# A nanobody against a Bacillus DUF1878 protein

This site poses a problem of mixed chemistry. Hydrophobic side chains on helices and an adjoining loop lie among glutamates, asparagines and exposed backbone, so a binder has to cover nonpolar surface while leaving polar groups with partners. The target is a DUF1878 domain-containing protein from a Bacillus species, and the binder is a 122-residue nanobody. All structures here are models, and the binding effects are predicted from them, not measured.

Target sequence: MRGRGRGMNMGLEKLAEKIAMLEFHQKLLLQMISGNKDKFNKLIIQKAVTEKELTVINELCEKLSIELEEQKAEGFVHFHPLFEEFTDAIRHKLQPKETVHAMFDQGIFMPLMTEFKKYV

Starting nanobody: QVQLQESGGGLVQAGGSLRLSCAASGTTSSIKAYGWYRQAPGKERELVASITSRGVANYADSVKGRFTISRDNAKNTVYLQMNSLKPEDTAVYYCAVALNNLWPILNLYDYWGQGTQVTVSS

Numbering is sequential along each chain, with no antibody scheme. Mutations are always in the binder, and target residues are marked as such, which matters because both chains have an N58. Each mutant is built on and compared with the template, the best design so far.

At the start, the binder's CDR3 lays L102, I105 and L106 around target L54. CDR2 meets target E62 and the loop from G107 to M110, and framework E44 forms a salt bridge with target K37.

## The CDR3 tip and its neighbours

L102M+I105G scores far below the template. Binder L102 normally rests against target E51, L54, T55 and N58, while I105 covers target L54, N58, I108 and F109. The mutant has no reliable pose, so its contacts cannot be read. Glycine removes a hydrophobic side chain and loosens the loop, a plausible cause, though methionine may contribute.

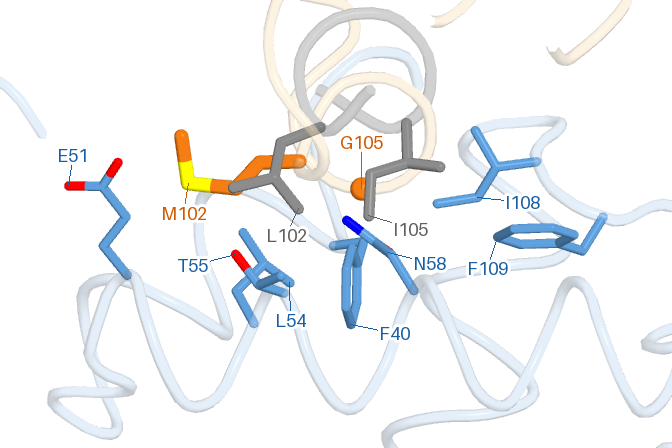
I105G+L102M near target L54, N58, I108 and F109, with old side chains gray, new ones orange and target residues blue. Throughout, dashed lines are the polar contacts of just the one model drawn; the text counts only contacts that most of the models share.

N58W+L102E brings a large predicted loss, and the model cannot place the binder with confidence. In the template, binder N58 hydrogen-bonds to the backbone of target G107, F109 and M110, a pattern that a bulky indole is unlikely to reproduce. Glutamate at 102 would also put negative charge near target E51.

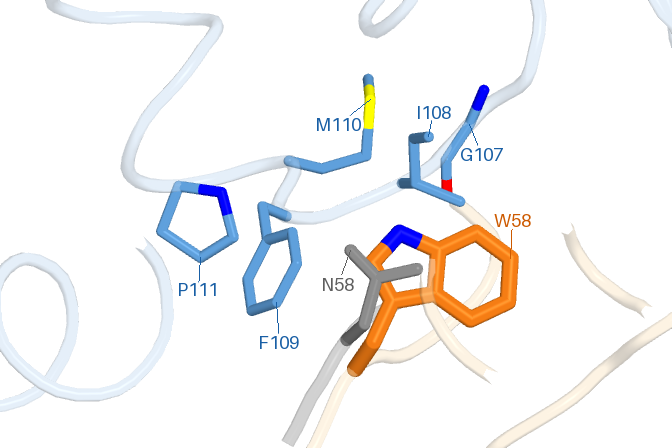
N58W beside the target loop from G107 to P111.

With R54S+I105P, predicted affinity falls steeply. Binder R54 had leaned on target E62, and I105 had made a backbone hydrogen bond to target Q106. No dependable pose remains. Serine has little reach, and proline restricts the backbone and lacks an amide hydrogen, so either could be responsible.

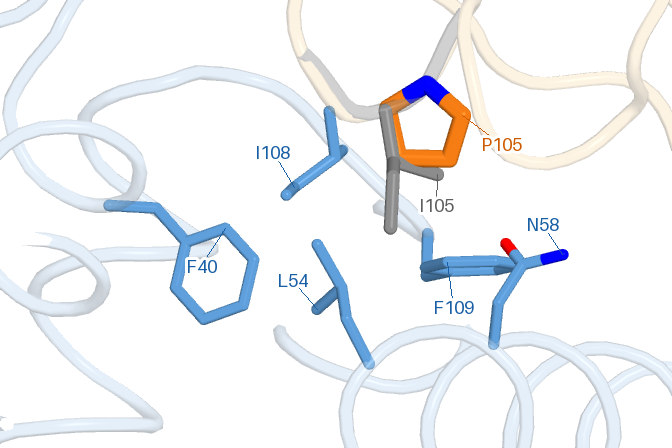
I105P with target F40, L54, N58, I108 and F109.

## CDR2 and the target loop

T52V+N58Y is predicted to weaken binding. Binder T52 loses its hydrogen bond to target E62, as expected when a methyl replaces the hydroxyl, and Y58 keeps none of the asparagine's hold on the loop. The pose shifts: I105 picks up target F40, I57 and M103, while R54 and V56 leave target E62 and V56 also leaves I66. The extra packing apparently cannot make up for CDR2 letting go.

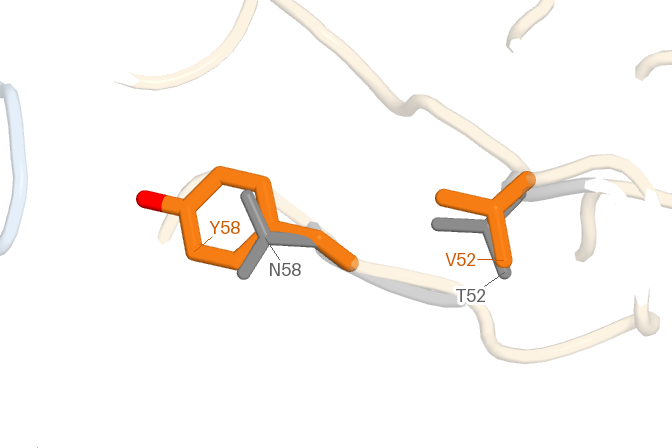
N58Y+T52V, with the old binder laid onto the new pose and no target residue near enough to draw.

N58D+L106G also scores below the template. Binder D58 still hydrogen-bonds to the backbone of target F109 and M110 but loses G107, perhaps because aspartate has no side-chain donor. Binder L106 had packed against target N41 and L54, with a backbone hydrogen bond to N41; glycine makes no lasting contact. Nearby, binder N107 loses its bond to target K37, and new contacts elsewhere, including V56 with target F109, do not compensate.

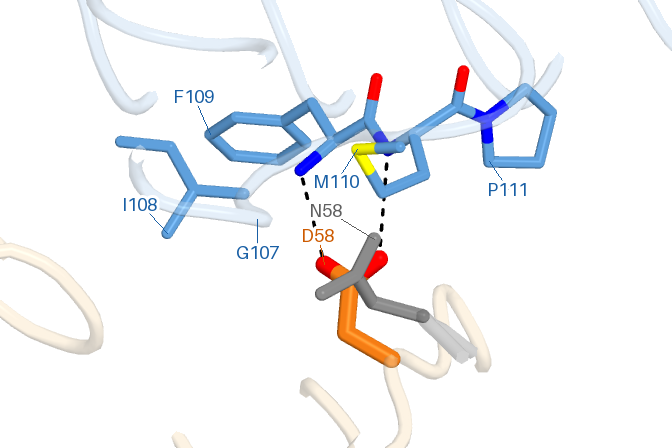
N58D next to target G107, I108, F109 and M110.

## The helical surface around target L54

For L102T+L106D, the result is a large predicted loss with no trustworthy pose. Both binder leucines had touched target L54. Threonine offers less nonpolar surface and aspartate is costly to strip of water, so the pair probably suits this patch poorly.

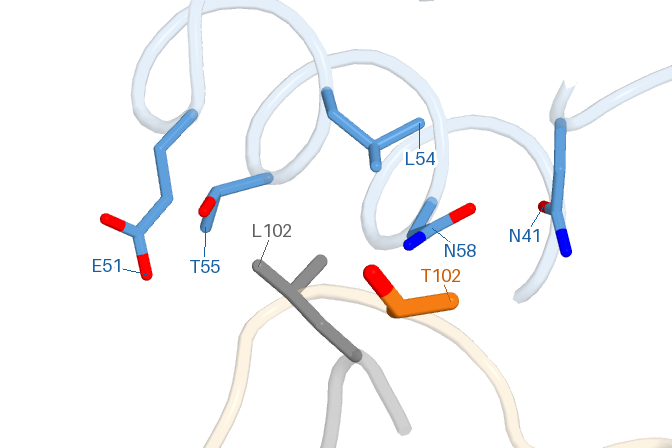
L102T facing target E51, L54, T55 and N58.

L102Y+Y109F is predicted to weaken binding greatly, and the binder's placement becomes uncertain. Binder Y109 had no stable target contact, which points suspicion at 102, where an aromatic ring may not fit the leucine's space against the helix. An effect of Y109F on CDR3 shape cannot be excluded.

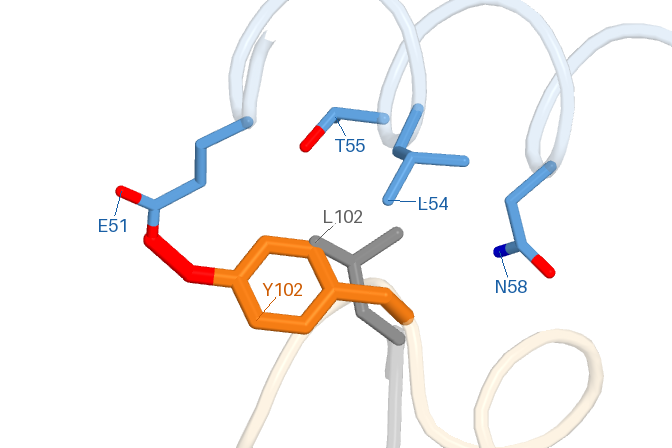
L102Y against target E51, L54, T55 and N58.

Predicted affinity falls sharply with L102K+I105S. Lysine could in principle pair with target E51, but no credible pose emerges to show it. Both mutations put polar groups where aliphatic side chains had covered target L54 and N58, a likely cost.

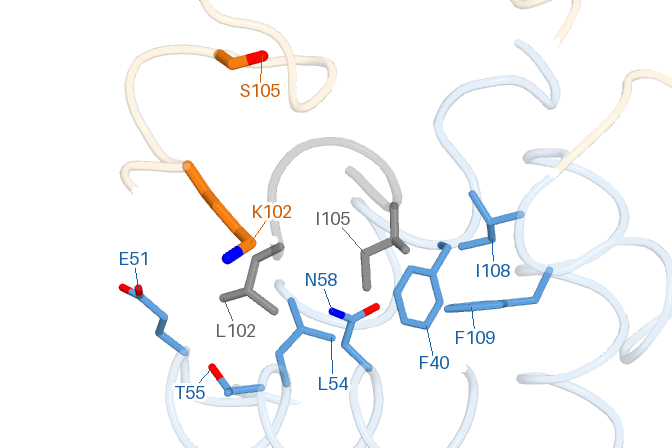
I105S+L102K laid onto the earlier pose, near target E51, L54, N58 and F109.

V56A+I105V scores far below the template. Binder V56 had packed against target E62 and I66, and I105 had spanned helix and loop. Both replacements stay nonpolar but are smaller, and the pose is no longer well defined, suggesting that reach matters at one or both positions.

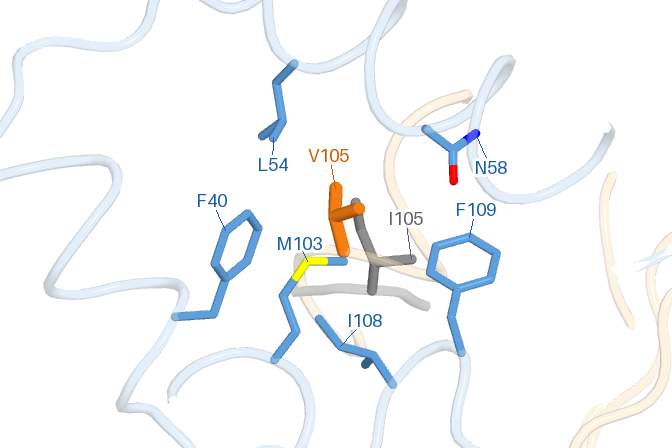
I105V among target F40, L54, N58, I108 and F109.

N101Y+I105G gives a large predicted loss and no convincing complex. Binder N101 had bonded to target N58 through its backbone, which tyrosine could in principle retain. Glycine at 105 is again a suspect, though again it is not tested alone.

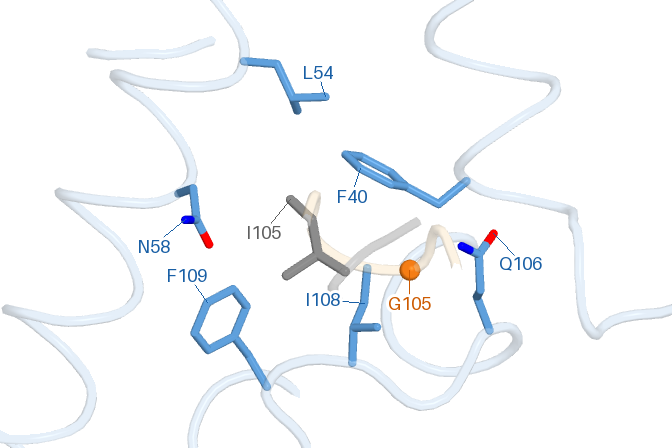
I105G laid onto the earlier pose, with target F40, L54, N58, Q106 and F109.

R54I+I105M is predicted to strengthen binding and becomes the template. Binder I54 keeps the packing on target E62 and adds I66; the arginine had shown no salt bridge to lose. M105 trades target I108 for F40 while retaining L54, N58, F109 and the backbone bond to Q106. Binder L106 also reaches target F40, and N101 gains a hydrogen bond to target E62. Methionine's long, flexible chain may suit the space between the two phenylalanines, but the credit belongs to the pair.

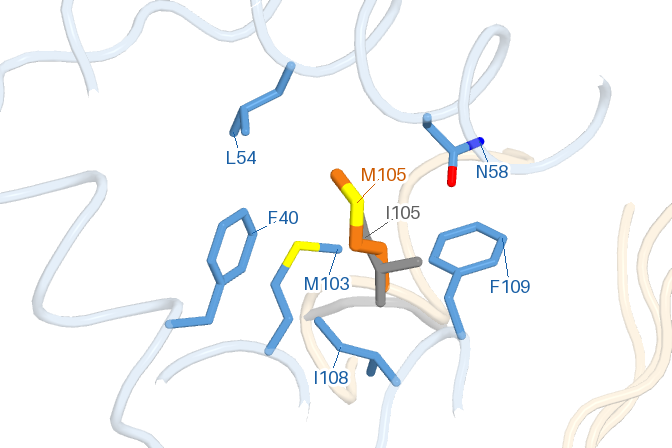
I105M with target F40, L54, N58, I108 and F109.

## The rim and the adjoining core

Y59K+P104R scores far below the new template. Binder Y59 had only grazed target M110, and P104 target I108. K59 finds no steady partner, while R104 forms a salt bridge with target E62 and packs against F109. However, binder T52 loses its hold on target E62, and the E44 salt bridge to target K37 disappears. The arginine may gain its partner at the expense of the existing arrangement.

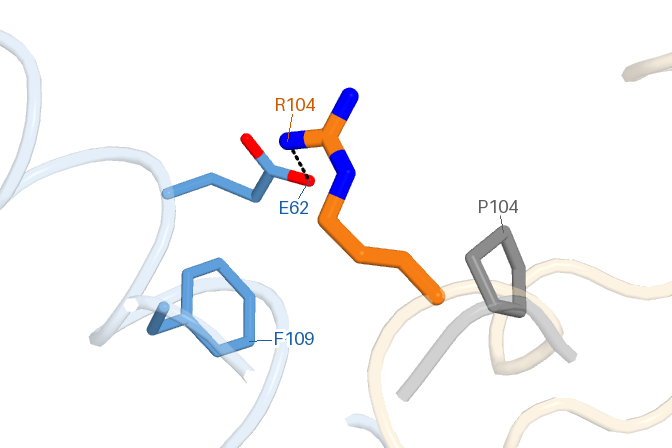
P104R with target E62 and F109.

Y59S+L102I yields a predicted gain and is carried forward as the template. Binder S59, like the tyrosine, only brushes target M110. I102 covers target E51, L54, T55 and N58, whereas leucine in the preceding template reached only L54 and N58. Binder N107 switches its hydrogen bond from the backbone of target K37 to that of Q106, while N101 loses target E62 and M105 loses target L54. Isoleucine may sit better on the helix, but the starting leucine touched the same residues, so contacts only partly explain the gain.

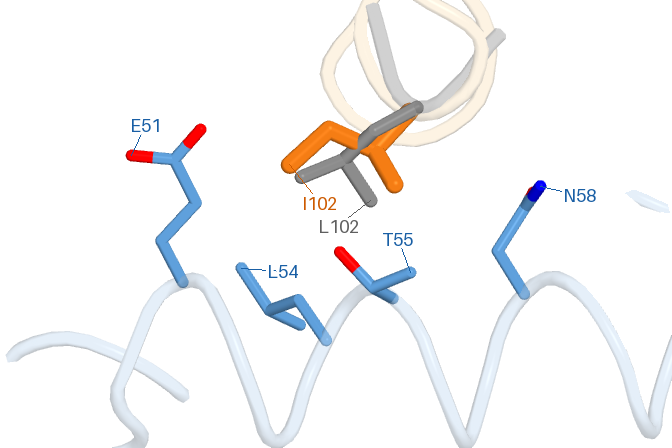
L102I against target E51, L54, T55 and N58.

## CDR2 and CDR3 together

With T52I+L106A, predicted affinity falls a long way, and no reliable pose is found. Isoleucine cannot make binder T52's hydrogen bond to target E62, and alanine is probably too short to replace L106 against target F40, N41 and L54.

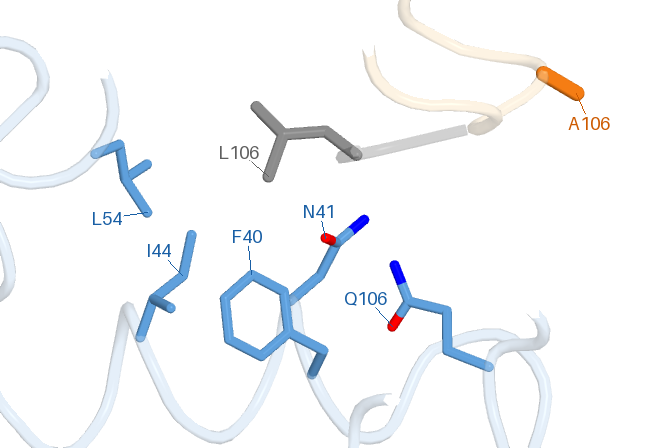
L106A laid onto the earlier pose, near target F40, N41, I44 and L54.

I54R+M105I, which restores two starting residues, scores below the template. Binder position 54 touches target E62 either way. I105 keeps target F40 and F109 and gains L54 and I108, but loses N58, and binder L106 no longer reaches target F40. The result supports the I54 and M105 pair without separating them, and shows that touching more residues need not improve a prediction.

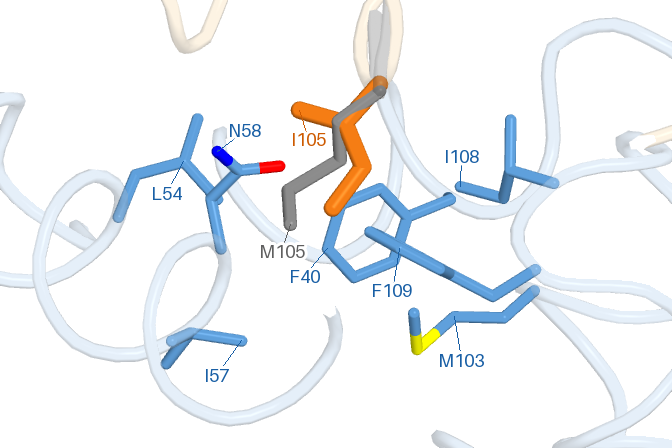
M105I among target F40, L54, N58, I108 and F109.

A57V+P104W is predicted to weaken binding substantially. Binder position 57 remains at the fringe of target P111. W104 exchanges proline's faint contact with target I108 for packing on F109, but neighbouring M105 loses its backbone bond to target Q106. As with arginine here, removing proline may disturb the shape of CDR3.

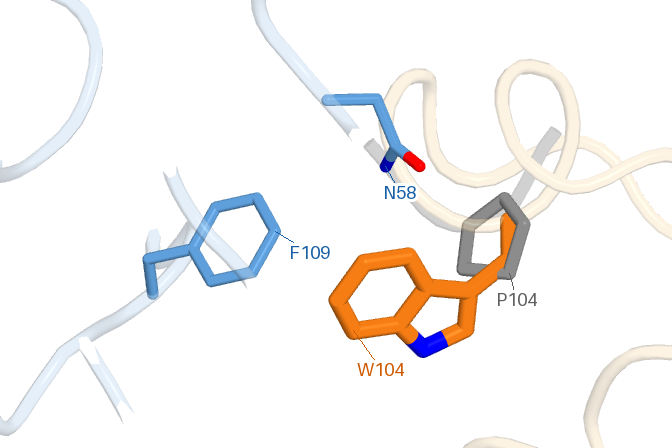
P104W beside target N58 and F109.

N58D+P104E produces a large predicted loss and leaves the pose unresolved. Binder N58 gives up its donor to the target loop, and glutamate at 104 may repel target E62. Aspartate at 58 retained a pose in the earlier mutant, so P104E may add to the damage, though the backgrounds differ.

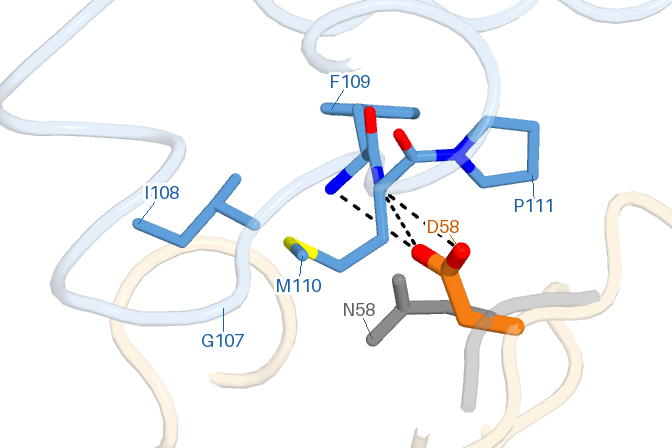
N58D beside the target loop from G107 to P111.

## The whole interface

The best design carries R54I+Y59S+L102I+I105M. It scores far above the starting nanobody, with a confidently modelled interface.

Final nanobody: QVQLQESGGGLVQAGGSLRLSCAASGTTSSIKAYGWYRQAPGKERELVASITSIGVANSADSVKGRFTISRDNAKNTVYLQMNSLKPEDTAVYYCAVALNNIWPMLNLYDYWGQGTQVTVSS

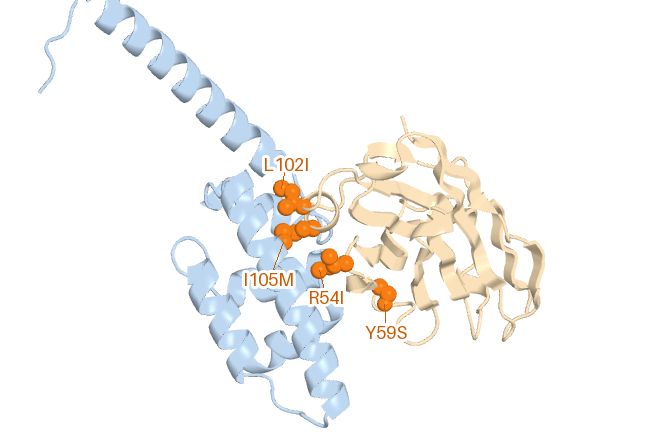
The final complex, with the target pale blue, the binder pale orange and side chains that differ from the start as orange spheres.

The predictions favor substantial, non-aromatic hydrophobic side chains in the binder's CDR3: isoleucine at 102 against the target helix from E51 to N58, methionine at 105 against target F40 and F109, and leucine at 106 against target F40, N41 and L54. Backbone hydrogen bonds from binder 101, 105 and 106 to target N58, Q106 and N41 accompany this packing.

In CDR2, they favor a hydroxyl at 52 for target E62, an asparagine at 58 for the loop backbone, and branched nonpolar residues at 54 and 56 over the target helix at E62. Serine is accepted at 59, and framework E44 keeps its salt bridge with target K37.

They disfavor small, polar or charged residues at binder 102, 105 and 106, aromatic or acidic replacements at 58, and loss of the hydroxyl at 52. They also disfavor replacing P104, even when the new side chain makes an attractive contact. Because every mutant carries two mutations, these single-position preferences remain inferences.